# Reading the interface between a minibinder and a Panacea domain

The target is an antitoxin SocA-like Panacea domain-containing protein, and the sequence shown may be one domain of it. Its binding site is a broad surface of helices, loops and a short strand, mixing aromatic and aliphatic side chains with charged ones.

Target sequence: MVTALNVANNVLERGFSEDIDITPMKLQKLVYLIYKKYYQDTDKILFQDRFEVWKYGPVVRSIYDEFKEFGGNAIKRYSKEKNGSVLIVNEKKAADFRECINAIWDKYKLYDGIPLSAMTHKKGTAWYKAAKRQEPYLSIADIKEEEVFVSA

The minibinder has 92 residues and meets this site with a strand, three helices and their adjoining loops.

Starting sequence: QFIVRDGNRDLSRALEYENMSKKERKRRKRRRRRKFRKEYRRLRKEQKRLYFIFVDTVEELAGQEFAGGGKEGKGEKSVRAAKRFVRRERRR

Predicted structure:
Amino acid sequence: MVTALNVANNVLERGFSEDIDITPMKLQKLVYLIYKKYYQDTDKILFQDRFEVWKYGPVVRSIYDEFKEFGGNAIKRYSKEKNGSVLIVNEKKAADFRECINAIWDKYKLYDGIPLSAMTHKKGTAWYKAAKRQEPYLSIADIKEEEVFVSA
Amino acid sequence: QFIVRDGNRDLSRALEYENMSKKERKRRKRRRRRKFRKEYRRLRKEQKRLYFIFVDTVEELAGQEFAGGGKEGKGEKSVRAAKRFVRRERRR
Repeated sequence: MVTALNVANNVLERGFSEDIDITPMKLQKLVYLIYKKYYQDTDKILFQDRFEVWKYGPVVRSIYDEFKEFGGNAIKRYSKEKNGSVLIVNEKKAADFRECINAIWDKYKLYDGIPLSAMTHKKGTAWYKAAKRQEPYLSIADIKEEEVFVSA
Repeated sequence: QFIVRDGNRDLSRALEYENMSKKERKRRKRRRRRKFRKEYRRLRKEQKRLYFIFVDTVEELAGQEFAGGGKEGKGEKSVRAAKRFVRRERRR
């Protein structure tokens, strides 16, 4: 089963490949946007990890715990399994995922984490709705209804 | 439904980042800025607006409780930097 950390590795691979820095905050928001677009495109959830309502936008806790050591700086490694393996989604076999991550990466790869966080704060977003309701997690239904490409 | 695969073929790129000197990081940053100059220029105005929205939202929510209970504290340096940026821009 795909995990949020597997998807995070696909995003990091793009950053390393193109020499584009990805901070922990930027990673969280890119993973959120990928999850949202995949769900909206396919009506399937990408992974079972839930997005929590944190002050600066949606957060998957496993991604936070994994990369928090980097703070506000660029992440410089993949997440590894206990045996040292770097696991990623097989984009050659998962065409819907490949199209989704490509679309999100191409549009947002040059945005800083702070602007991406601001996009998730806007009125009408799943984060905003969950925050108003004082809920600990974003509603999956609200994510489906959110605008596909959030902008200022 | 998805097939997860071993991505270790790209491990050498991650090792390059881990072992990169300050001088080399600067060089790559300059190269990236040149390569994407038009795109960064196009995004500058939109990103500035998003920084303002971020700061306003964070200040609006200052008294509200959130998951994580302040664990985001490691990110507060970037939040302080965003506030300084917005203040500087608003003085104009």

All structures and binding outcomes here come from prediction, and none is measured. Each step tests one mutation against the working design, the best variant so far.

## The third helix and the first

Step 1 makes E72→S in the binder's third helix. The glutamate lies against target W54 and Y56 and hydrogen-bonds to the backbone of K55 and Y56. After the mutation, the binder is predicted to show the same affinity as the working design. Serine makes no lasting contact, which suggests that the glutamate's interactions bring little net benefit. E72 stays.

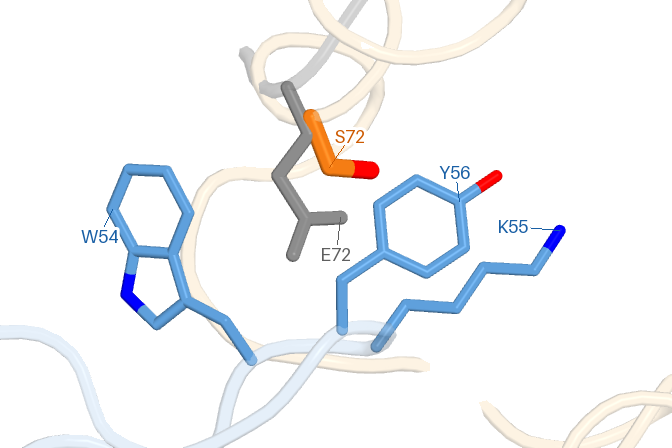
Binder E72→S beside target W54, K55 and Y56, with the old side chain gray, the new one orange and target residues blue. In every panel, a dashed line is a polar contact in that particular model; the text follows the consensus of the predictions, so the two can differ.

Step 2 makes Y17→E in the first helix, where tyrosine touches target F16 and K76 and hydrogen-bonds to D19 and the F16 backbone. Prediction places the variant level with the working design. Glutamate only grazes F16, while contacts appear elsewhere with target S85, Y128 and M25, perhaps offsetting the loss. Y17 is kept.

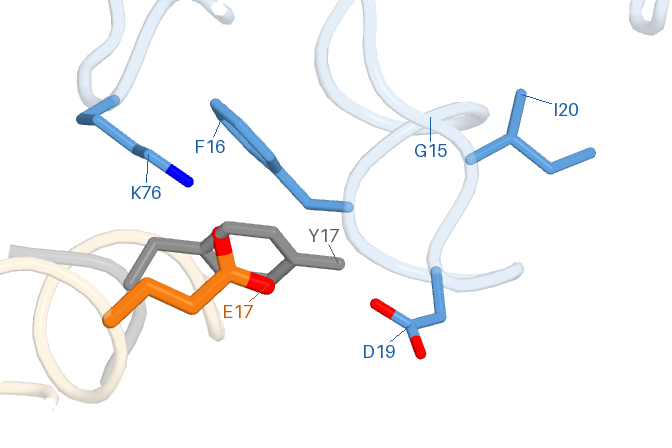
Binder Y17→E near target F16, D19 and K76.

Step 3, E72→Q, returns to the glutamate beside target W54, K55 and Y56. This variant is modelled as an equally effective binder. Glutamine touches both aromatic residues but lacks the backbone hydrogen bonds. As with serine, the charge seems dispensable, and the working design is unchanged.

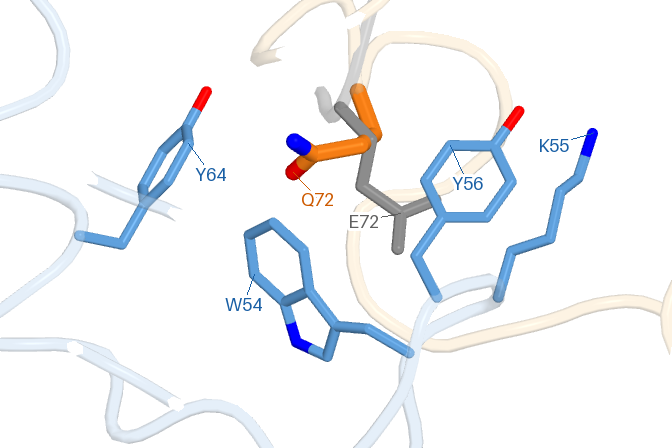
Binder E72→Q with target W54, K55, Y56 and Y64.

Step 4 makes R13→Q in the first helix, replacing an arginine that touches and hydrogen-bonds to target S17. The predicted interaction matches that of the working design. Glutamine meets target F16 and S17 and bonds to the S17 backbone, so one polar contact apparently substitutes for another. R13 remains.

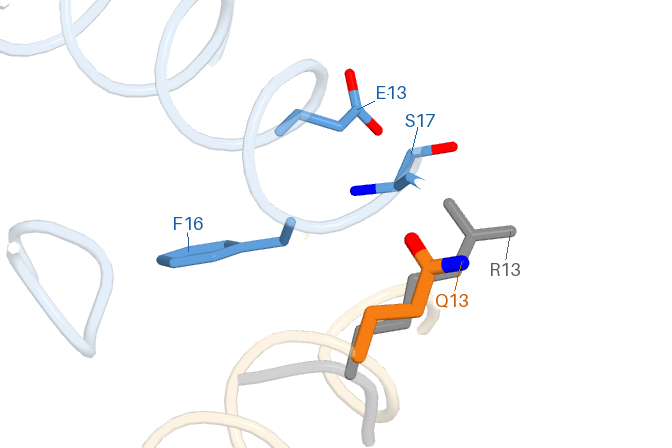
Binder R13→Q beside target E13, F16 and S17.

## Around target W54, Y64 and Y111

Step 5 makes K71→M in the third helix, where lysine rests against target Y64. Computed affinity is on par with the working design. Methionine scarcely reaches Y64, and other binder residues pick up target Y128 and I114. The lysine contact may be minor or readily compensated. K71 stays.

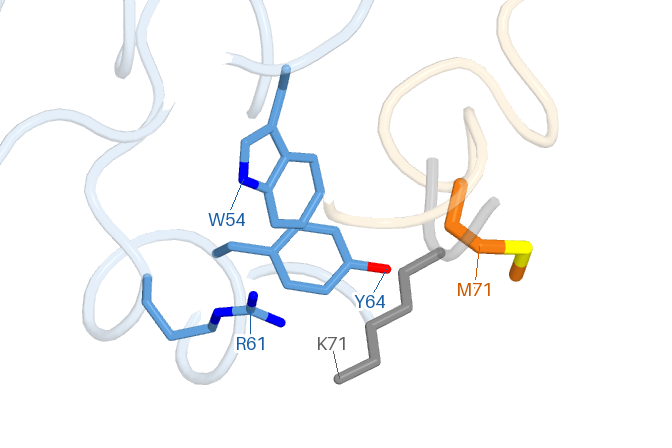
Binder K71→M near target W54, R61 and Y64.

Step 6 makes F66→M in the loop between the second and third helices. The phenylalanine sits among target V53, W54, K55 and W127. After the mutation, affinity is expected to equal that of the working design. Methionine retains K55 and W127, and binder E46 gains target A152. A flexible nonpolar side chain seems sufficient here, but F66 is kept.

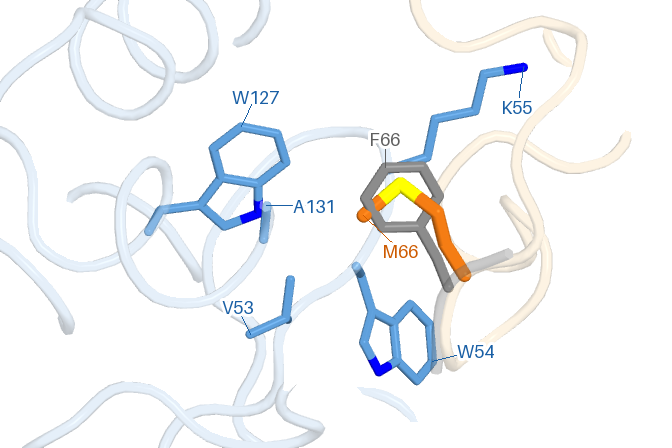
Binder F66→M among target V53, W54, K55 and W127.

Step 7 makes L50→Y in the second helix, where leucine covers target Y111, P115, A118 and M119. The prediction ranks it alongside the working design. Tyrosine reaches the same residues, suggesting that this largely nonpolar patch accommodates a ring without rewarding it. L50 remains.

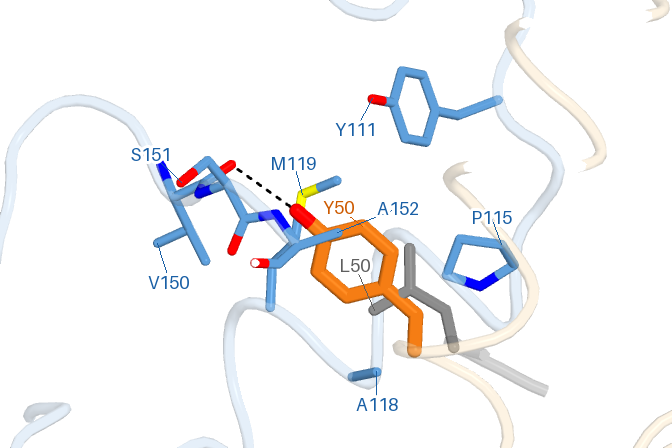
Binder L50→Y against target Y111, P115, A118 and M119.

Step 8, K71→T, again replaces the lysine lying against target Y64. The variant is predicted to bind as well as the working design. Threonine hydrogen-bonds to Y64, while binder E72 exchanges its bonds to the target backbone for a salt bridge with target K29. These polar arrangements appear interchangeable, and K71 is retained.

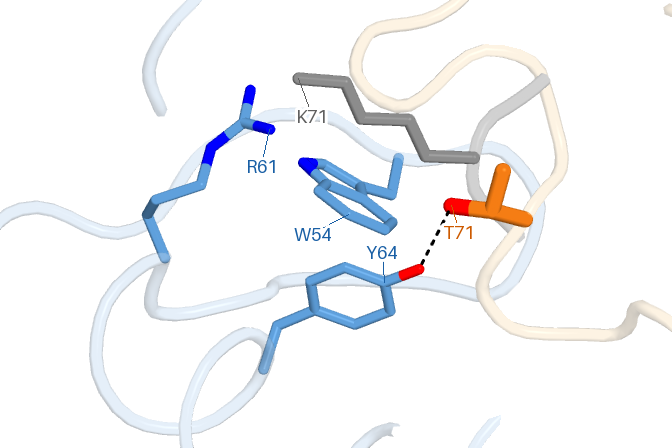
Binder K71→T near target W54, R61 and Y64.

Step 9 makes G75→W in the third helix, at a glycine with no consistent target contact. Carrying this mutation, the binder forms a stronger predicted interaction than the working design. Tryptophan nestles among target P24, M25, Q28, Y56, V59 and Y64. Binder A67 gains contacts with target R61 and P136, and binder E76 hydrogen-bonds to target Y56 as E72 loses its bond to that residue's backbone. The large indole probably buries a mostly nonpolar hollow that glycine leaves empty, and replacing glycine may also steady the helix. W75 is carried forward.

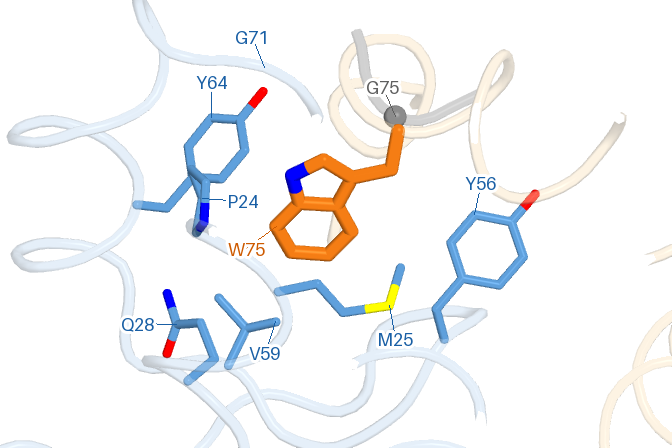
Binder G75→W with target P24, M25, Q28, Y56, V59 and Y64.

## The middle of the second helix

Step 10 makes Q47→V. The glutamine touches target Y111 and P115 and hydrogen-bonds to the D112 backbone. In silico, affinity is on par with the working design. Valine keeps only Y111, binder Y51 settles against target D112, and some distant contacts with target S17 and D19 lapse. The glutamine's hydrogen bond seems inessential, though Q47 stays.

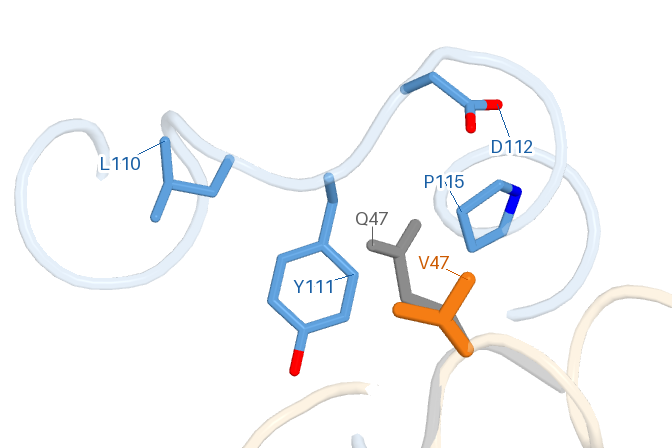
Binder Q47→V beside target Y111, D112 and P115.

Step 11, L50→E, replaces the leucine covering target Y111, P115, A118 and M119. After this mutation, the binder is predicted to lose affinity relative to the working design. Glutamate keeps P115 and A118 and forms a salt bridge with target K122, but gives up Y111 and M119. The same distant contacts lapse as in step 10, so they are unlikely to explain the difference. Since both leucine and tyrosine serve here, the likely cost is trading nonpolar coverage for a charge that prefers water. L50 is kept.

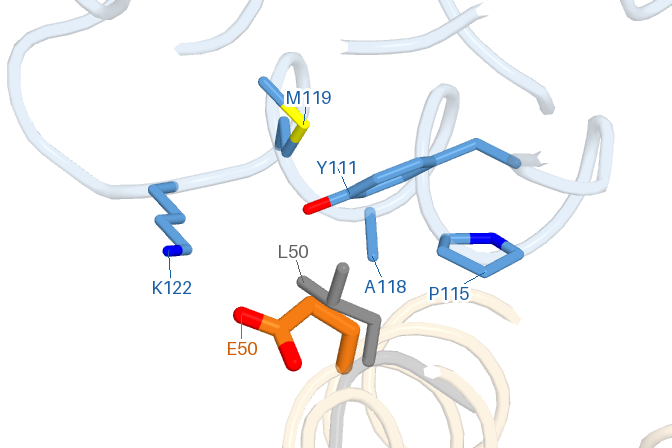
Binder L50→E with target Y111, P115, A118, M119 and K122.

## Around target Y78, D112 and Y56

Step 12 makes D6→L in the loop following the binder's strand, where aspartate has no stable partner on the target. Prediction places the variant above the working design. Leucine lies against target Y78, V86 and I88, and its backbone hydrogen-bonds to that of V86. Binder F2 and V4 gain backbone bonds to target N90 and I88, respectively, and binder I3 meets target L87. The leucine plausibly anchors the strand in a shifted pairing while covering a hydrophobic patch ill suited to aspartate. L6 joins W75 in the working design.

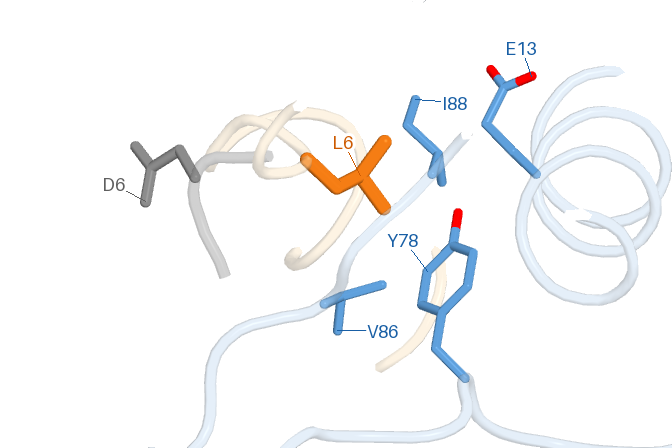
Binder D6→L near target Y78, V86 and I88, with the old binder superimposed on the new pose.

Step 13 makes Y51→R in the second helix. The tyrosine hydrogen-bonds to target D112 and touches I114 and P115. The variant is modelled as no stronger or weaker than the working design. Arginine forms a salt bridge with D112 and retains P115, while binder E60 gains a hydrogen bond to target Y128. These polar gains may balance the lost I114 contact. Y51 stays.

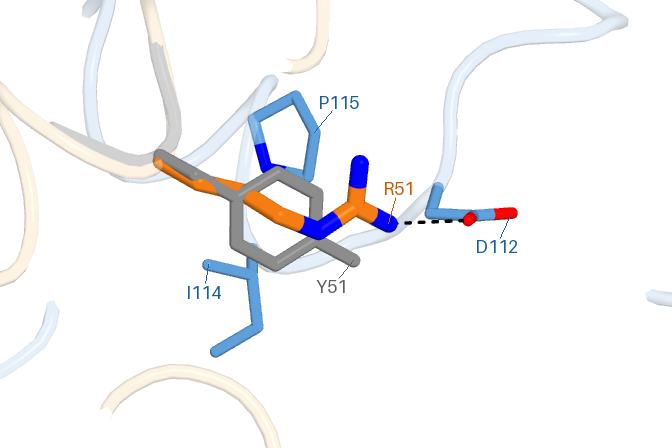
Binder Y51→R beside target D112, I114 and P115.

Step 14 makes A14→Y in the first helix, where alanine fits against target F16 and Y78. With this mutation, the computed interaction is weaker than that of the working design. Tyrosine keeps both partners and adds target R77, and binder L43 gains target L110. However, binder L11 loses target Y78 and V86, and binder E18 loses target K76. The bulky ring probably props the helix away from the surface. A14 is retained.

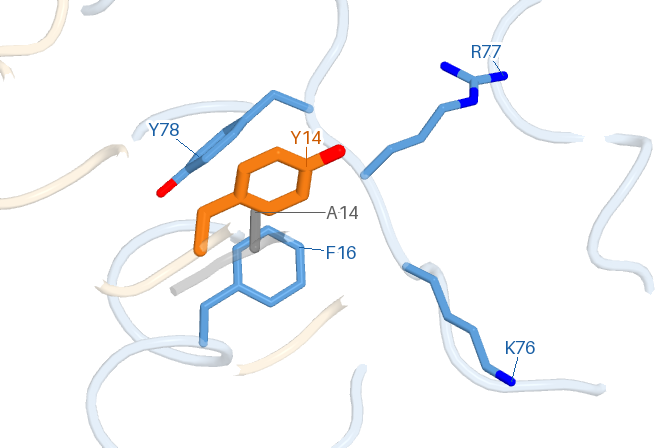
Binder A14→Y with target F16, K76, R77 and Y78.

Step 15 makes E76→L in the third helix, replacing a glutamate that touches and hydrogen-bonds to target Y56. In silico, affinity is comparable to that of the working design. Leucine only brushes Y56, suggesting that this hydrogen bond is not the main source of the predicted gain in step 9. E76 remains.

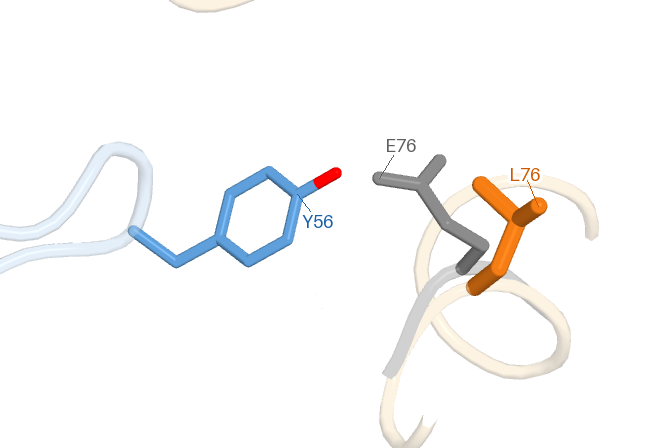
Binder E76→L beside target Y56.

## The interface as a whole

The best design overall carries G75→W and D6→L and is predicted to bind far better than the starting design, with a confidently modelled interface.

Final sequence: QFIVRLGNRDLSRALEYENMSKKERKRRKRRRRRKFRKEYRRLRKEQKRLYFIFVDTVEELAGQEFAGGGKEGKWEKSVRAAKRFVRRERRR

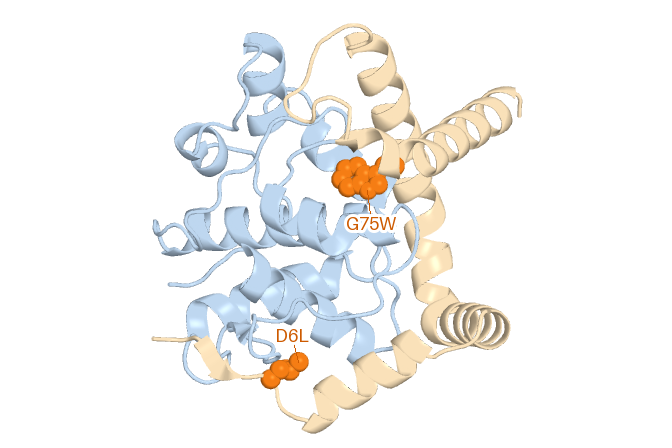
The final complex, with the target pale blue, the binder pale orange and the side chains that differ from the start as orange spheres.

The predictions favor hydrophobic anchors at two places: a large aromatic side chain at binder position 75, among target P24, M25, Y56, V59 and Y64, and an aliphatic one at position 6, against target Y78, V86 and I88 beside the paired strands. They also favor leucine or tyrosine at binder position 50 and a small residue at 14, while 66 accepts phenylalanine or methionine. Binder F36, F54 and L61 provide further nonpolar contact, and R28 and R32 form salt bridges with target D19 and D21, though no step tests them.

Binder positions 13, 17, 47, 51, 71, 72 and 76 tolerate the replacements tried, even where hydrogen bonds disappear. What the predictions disfavor is a negative charge at position 50, despite the salt bridge it offers, and a bulky ring at position 14, where the first helix lies close to the target.